Designing a minibinder against an Activator of Hsp90 ATPase homologue

The surface this binder covers runs along the target's C-terminal helical stretch, across a neighbouring helix and onto nearby strands and loops, with the N-terminal tail alongside. The target is an Activator of Hsp90 ATPase homologue 1/2-like C-terminal domain-containing protein from Micrococcales, possibly just one domain of it.

Target sequence: MTSTPQPPAVADAETFTVTRTVHVAAPVDRVWQALTHEEHMTRWFGARASLPEVHVGAEGHIGFEGYGDFVIRVEEVDEHRVFAYTWGAHPGDPEPLADGTSTLVRFTLAPEDDGTRLTVTETGFGSLTSRDPRTALEDNRQGWTSELDELVAYLEQDVVRSA

The starting binder has 86 residues and meets the target through two helices: MTLRERLIRAMDEQWLFRRRVKDTIYGYRAMIDESDDPEEQEELRRQLEEVQREFREEEREYDRRVDELAREWLRARRNGEDDDER

The predicted pose of the binder on its target:
Amino acid sequence: MTSTPQPPAVADAETFTVTRTVHVAAPVDRVWQALTHEEHMTRWFGARASLPEVHVGAEGHIGFEGYGDFVIRVEEVDEHRVFAYTWGAHPGDPEPLADGTSTLVRFTLAPEDDGTRLTVTETGFGSLTSRDPRTALEDNRQGWTSELDELVAYLEQDVVRSA
Amino acid sequence: MTLRERLIRAMDEQWLFRRRVKDTIYGYRAMIDESDDPEEQEELRRQLEEVQREFREEEREYDRRVDELAREWLRARRNGEDDDER
Repeated sequence: MTSTPQPPAVADAETFTVTRTVHVAAPVDRVWQALTHEEHMTRWFGARASLPEVHVGAEGHIGFEGYGDFVIRVEEVDEHRVFAYTWGAHPGDPEPLADGTSTLVRFTLAPEDDGTRLTVTETGFGSLTSRDPRTALEDNRQGWTSELDELVAYLEQDVVRSA
Repeated sequence: MTLRERLIRAMDEQWLFRRRVKDTIYGYRAMIDESDDPEEQEELRRQLEEVQREFREEEREYDRRVDELAREWLRARRNGEDDDER
């Protein structure tokens, strides 16, 4: 069980990229399920989630209370190793995922010691025209810092709840 | 309550607190998005920063409680103790 704070997400303003790596004291298949199943997404990520299919080209959304829904489109699926999607930079855009309105989120998973090494990267902020790129970059650096902490807690708490 | 039950309750309270934080942050972002006045936007961002600072202080309390109970629970399991009685 990982109770010590892990390093926060890091933003690189020259490449407009957010990166964070955490250790999760859970097997790779459990981390994969938390990232790809809508019923898990609402426990660590959004208040609402829809992703009924997990394959390249599948569409869904992740919603936050009081702010709206972000459209997502799955871009890469390599079971238990890589899950990636494009998502809108602002909820309610009339042409979601059009050029200049989206960024790419990519999760990579690998076995590590007694659990899983999980890395998230988000790229494409520099091409945004629907939001200020630097504001979006910093917002999502803060977001991945808190969201992956919630994911770690969610998965590690399952051990306690199942005991 | 057993030790396990106390830990689960602390974890639930921590989760609810974090959910409240997220809702508050997105509430501020919605107000900023609705504003077309740069001075109002900056004021809202300052308010958000202050609220986030206060939340970070409060978060430490929840984290400490969960950490203390988790360490105790793990110690009991390593020693072969039955956690349904604690």

All structures and binding effects described here are predicted, not measured. Each variant mutates the binder's running best and is compared with it.

1. Do I8L and Y26G, both in helix 1, improve the fit to the target? No, predicted binding is far worse. L8 keeps the contact with target V160 and adds R161, but glycine removes the ring that lay against target F64 and Y67. Losing that ring, and gaining a residue that destabilises helices, is the likelier cause. The starting design stays.

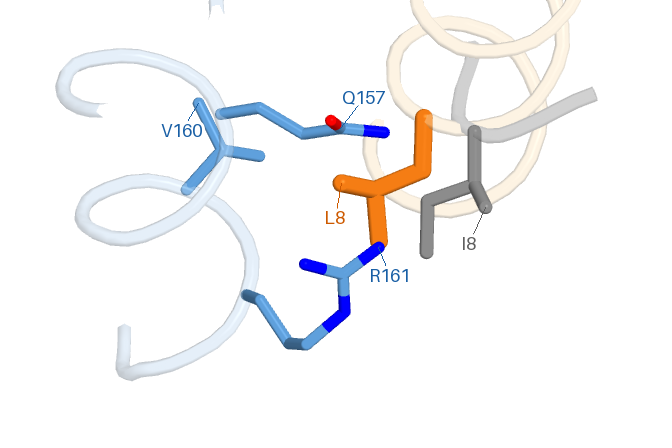
I8L near target Q157, V160 and R161, with the old side chain gray, the new one orange and target residues blue. Dashes in these pictures mark polar contacts in a single prediction; only those that persist from model to model count as bonds in the text.

2. Should we expect D23E and R29Q in helix 1 to boost binding? No, expect a large decline. E23 meets target E65 much as the aspartate did. Q29 still reaches target D139, but gives up arginine's salt bridge to it and the contact with target Y67. Either mutation could be responsible, and neither is kept.

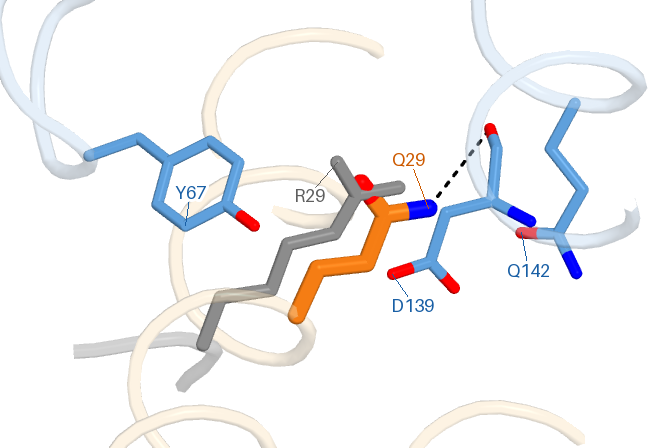
R29Q with target Y67, D139 and Q142.

3. How would you describe the impact of R29Y and A70K on binding? Positive, by prediction. Y29 also lacks the salt bridge, yet stays against both target Y67 and D139, suggesting that coverage matters more than charge here. In helix 2, K70 keeps alanine's contact with target M1 while adding a salt bridge to E156 and a hydrogen bond to the T2 backbone. The pair shares the credit and enters the running best.

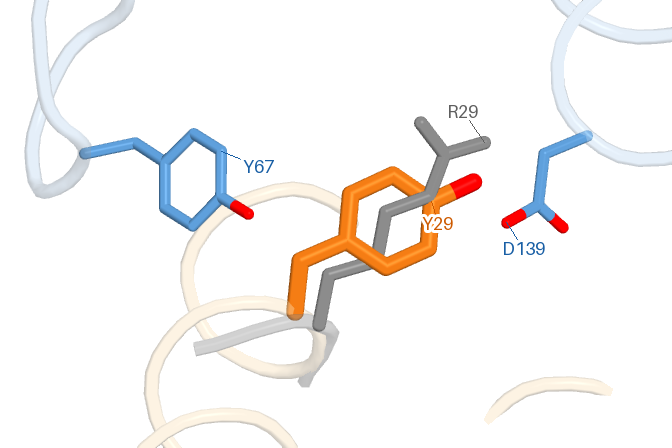
R29Y with target Y67 and D139.

4. Is complex formation favoured or disfavoured by L7T and L74Y? Disfavoured, in the model. In helix 1, the smaller, more polar T7 loses leucine's hydrophobic contact with target V160. In helix 2, Y74 leaves target M1 and only grazes A25 and V159. Binder K70 also loses its bond to target T2. Both mutations are dropped.

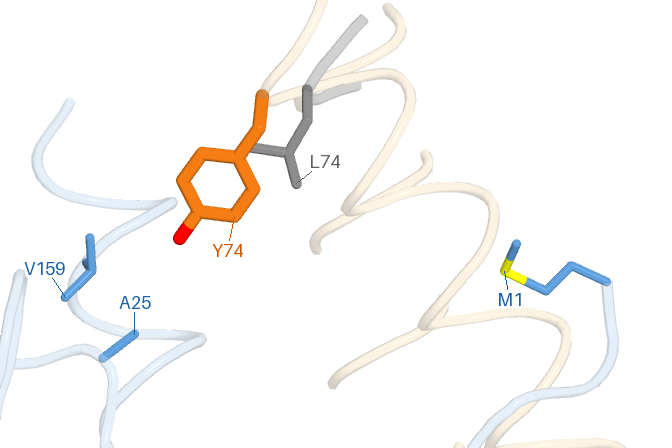
L74Y with target M1, A25 and V159.

5. Do W15L and L74Y improve the fit? No, predicted binding is about the same. In helix 1, L15 trades tryptophan's hydrogen bond to the target R43 backbone for contacts with A153 and Y154. Y74 stays against target M1 this time. Its apparent tolerance points to L7T as the problem in variant 4. The running best is unchanged.

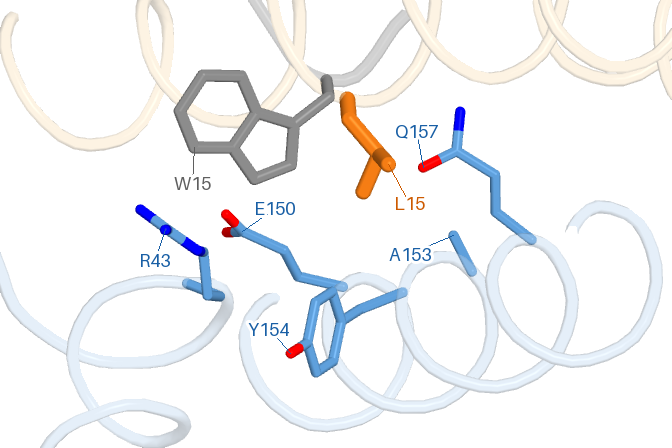
W15L with target R43, E150, A153, Y154 and Q157.

6. Should we expect I8L and Q52R to boost binding? Yes, a boost is predicted. L8 touches target V160 and R161, as isoleucine does in the running best. In helix 2, R52 retains the hydrogen bond to target Q142 and also lies against that residue. The extra contact may help, as may leucine's greater preference for helices. Both are carried forward, and Y26G looks more clearly at fault in variant 1.

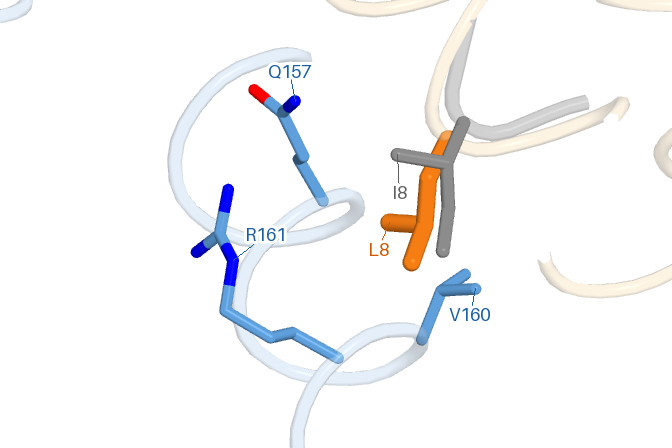
I8L with target Q157, V160 and R161.

7. What is the impact of Y26Q and A30M in helix 1? Strongly negative, the model says. Q26 touches target F64 but loses Y67, while M30 meets Y67 as alanine did. Binder K22 also loses contact with F64. A flexible amide probably substitutes poorly for a ring at this aromatic patch, though methionine's bulk may contribute. Neither is kept.

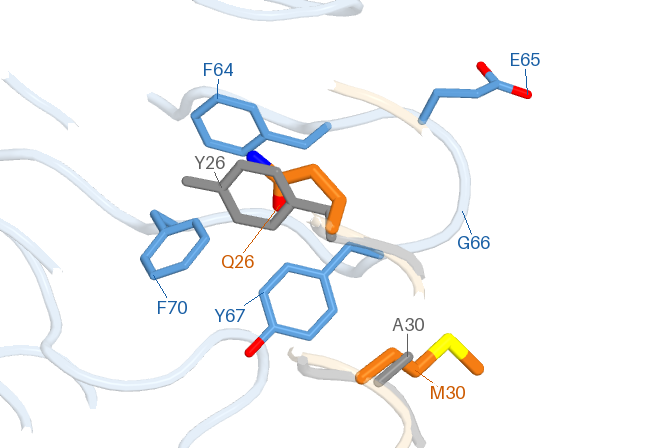
Y26Q and A30M with target F64, E65, G66, Y67 and F70.

8. Is complex formation favoured or disfavoured by R60A and D67A in helix 2? Neither; predicted binding hardly moves. Position 60 has no lasting target contact with either side chain. Binder D67 only skims the target's tail, and alanine settles against S3 there. These charges appear dispensable, and the running best stays.

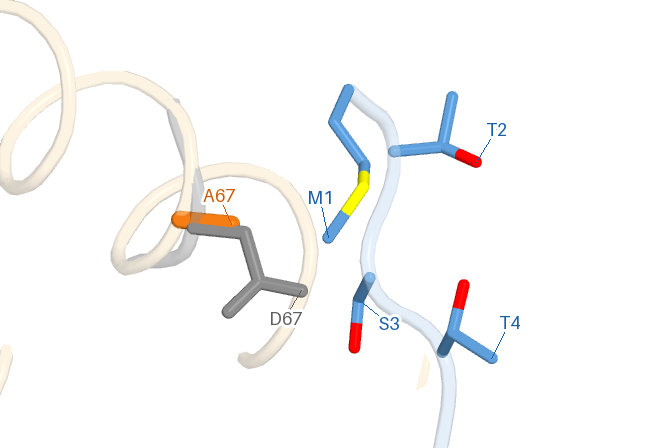
D67A with target M1, T2, S3 and T4.

9. Do A30G and D33Q in helix 1 improve the fit? No, computed binding is essentially unchanged. G30 retains only a glancing contact with target G66 and Y67. Q33 gives up hydrogen bonds to target Y67 and H90, resting against Y67 and P91 instead. Those bonds may matter little, or a new one from binder Y26 to target E147 may compensate. The pair is not adopted.

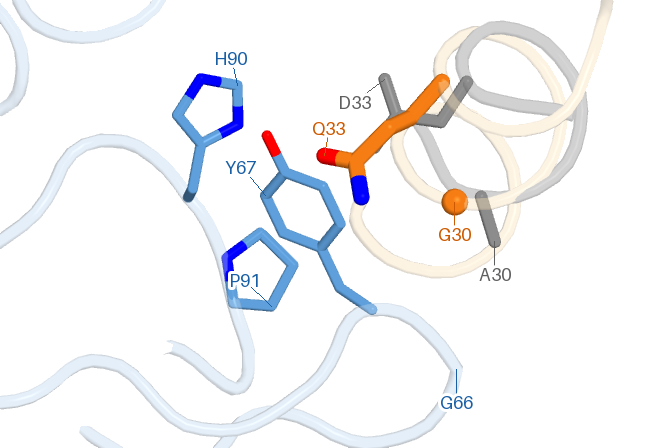
D33Q and A30G with target G66, Y67, H90 and P91.

10. Should we expect R18I and D63E to boost binding? No, expect a decline. In helix 1, R18 lies against the target's acidic D149 and E150, whereas uncharged I18 reaches only E150. In helix 2, D63 brushes target T4, but the longer E63 brings its negative charge close to D149. Both plausibly worsen the charge match, and both are dropped.

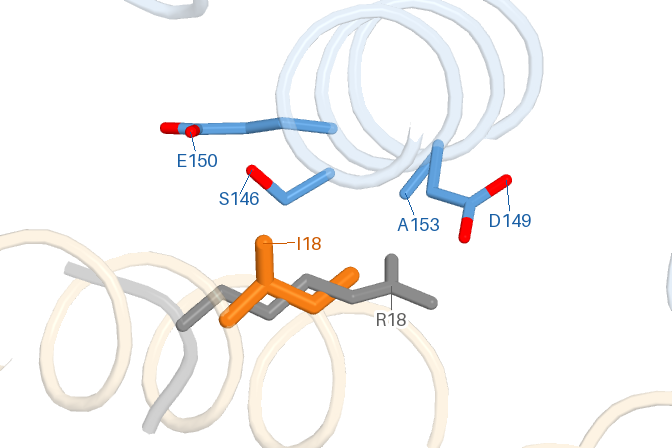
R18I with target S146, D149, E150 and A153.

11. How would you describe the impact of L8I and K70F? Negative, by prediction. The restored isoleucine makes only faint contact with target V160 and R161. Binder F70 meets target M1, V159 and V160, but sacrifices the salt bridge to E156 and the bond to T2. The added hydrophobic contact seemingly fails to offset these losses, so L8 and K70 stay.

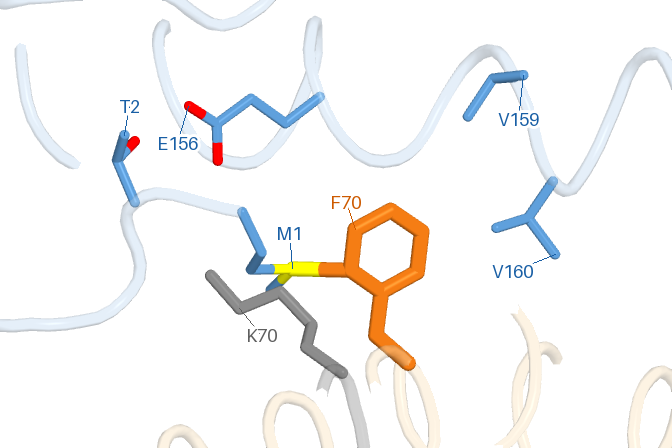
K70F with target M1, T2, E156, V159 and V160.

12. Is complex formation favoured or disfavoured by Y26F and P38S? Neither, in the model. F26 covers target F64 and Y67 just as tyrosine does, and position 38 in helix 2 makes no stable target contact either way. Alongside the glycine and glutamine variants, this suggests that the ring at 26 matters and its hydroxyl is optional. The running best stands.

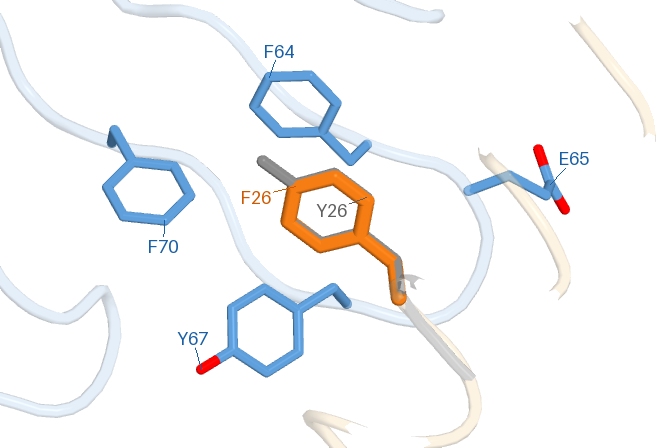
Y26F with target F64, E65, Y67 and F70.

13. Do W15L and P38S improve the fit? No, predicted binding stays about level. L15 again exchanges the bond to target R43 for contacts with A153 and Y154, now also Q157, while S38 remains uninvolved. Binder K70 loses its bond to target T2, as in variant 5, so that bond seems expendable. Neither mutation is adopted.

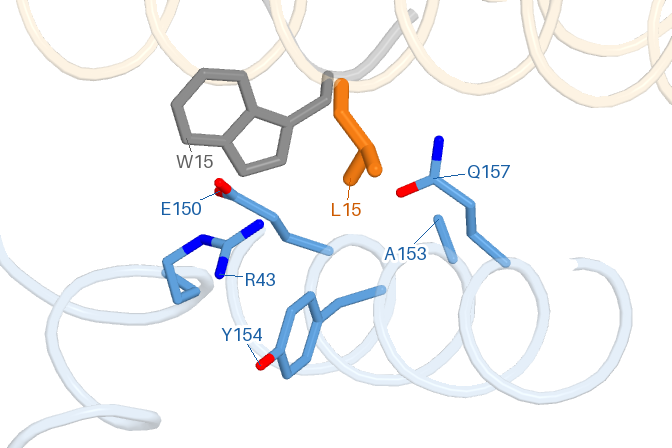
W15L with target R43, E150, A153, Y154 and Q157.

14. Should we expect R19K and K70F to boost binding? No, expect a large decline, with no reliable bound structure to inspect. In the running best, R19 in helix 1 hydrogen-bonds to the backbone of target T42, R43 and G46, a network that lysine's single amino group would struggle to reproduce. K70F accompanied a milder decline in variant 11, so R19K probably adds harm. Both are dropped.

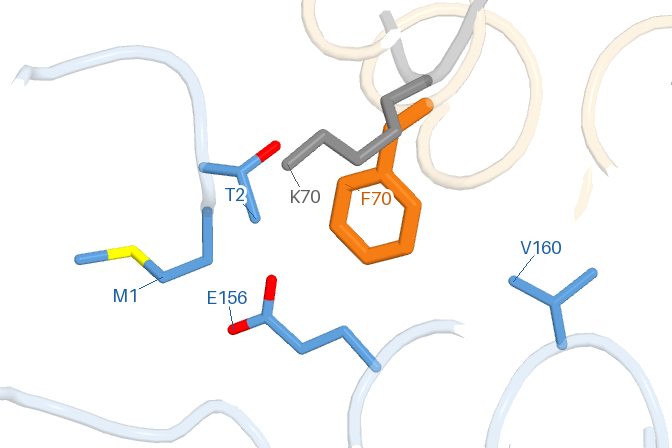
K70F with target M1, T2, E156 and V160.

15. What is the impact of M11A and R52F? Negative, the model says. In helix 1, M11 spans target E156, Q157 and V160, while alanine reaches only Q157. F52 still touches target Q142 but cannot hydrogen-bond to it as arginine does. Either loss could explain the decline, and neither mutation is kept.

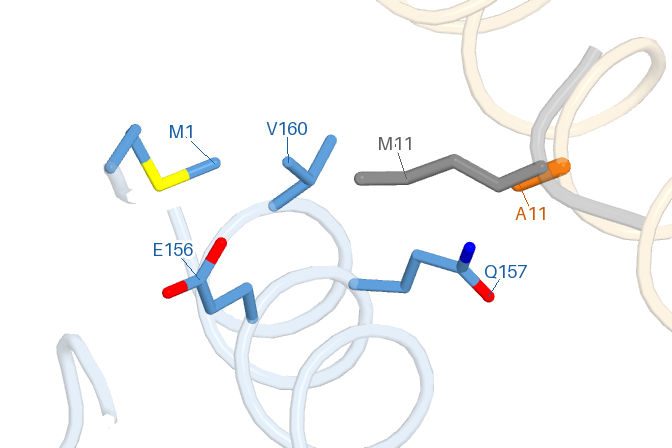
M11A with target M1, E156, Q157 and V160.

The best design overall is variant 6, carrying I8L, R29Y, Q52R and A70K. It is predicted to bind better than the start, and its interface is modelled with confidence.

Final sequence: MTLRERLLRAMDEQWLFRRRVKDTIYGYYAMIDESDDPEEQEELRRQLEEVRREFREEEREYDRRVDELKREWLRARRNGEDDDER

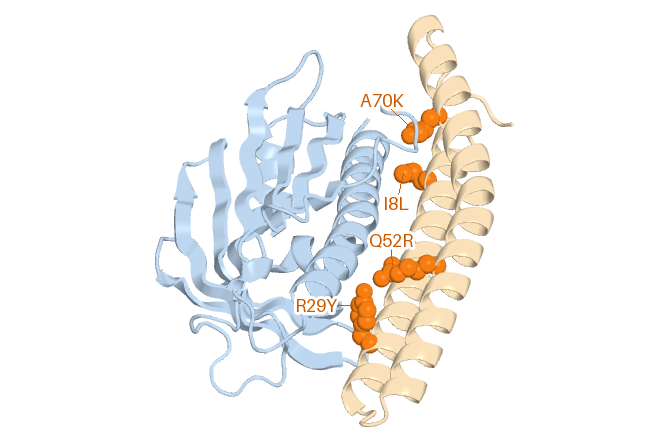
The whole final complex, with the target pale blue, the binder pale orange and side chains that differ from the start as orange spheres.

Because mutations came in pairs, what this target wants is partly inferred. The predictions favour an aromatic ring at binder position 26 against target F64 and Y67, with tyrosine at 29 covering Y67 and D139. Around target V160, they favour substantial hydrophobic side chains: binder L7, L8 and M11.

The preferred polar contacts are binder R19 to the target backbone around R43, R18 beside target D149 and E150, R52 to target Q142, and K70 to target E156. Binder K22 forms salt bridges with target E147 and E150, though it is never mutated. Positions 15, 33, 38, 60, 67 and 74 appear to tolerate the substitutions tried.

The predictions argue against removing the ring at 26, shrinking 7 or 11, replacing R19 with lysine, putting hydrophobic residues at 18, 52 or 70, and bringing negative charge close to target D149.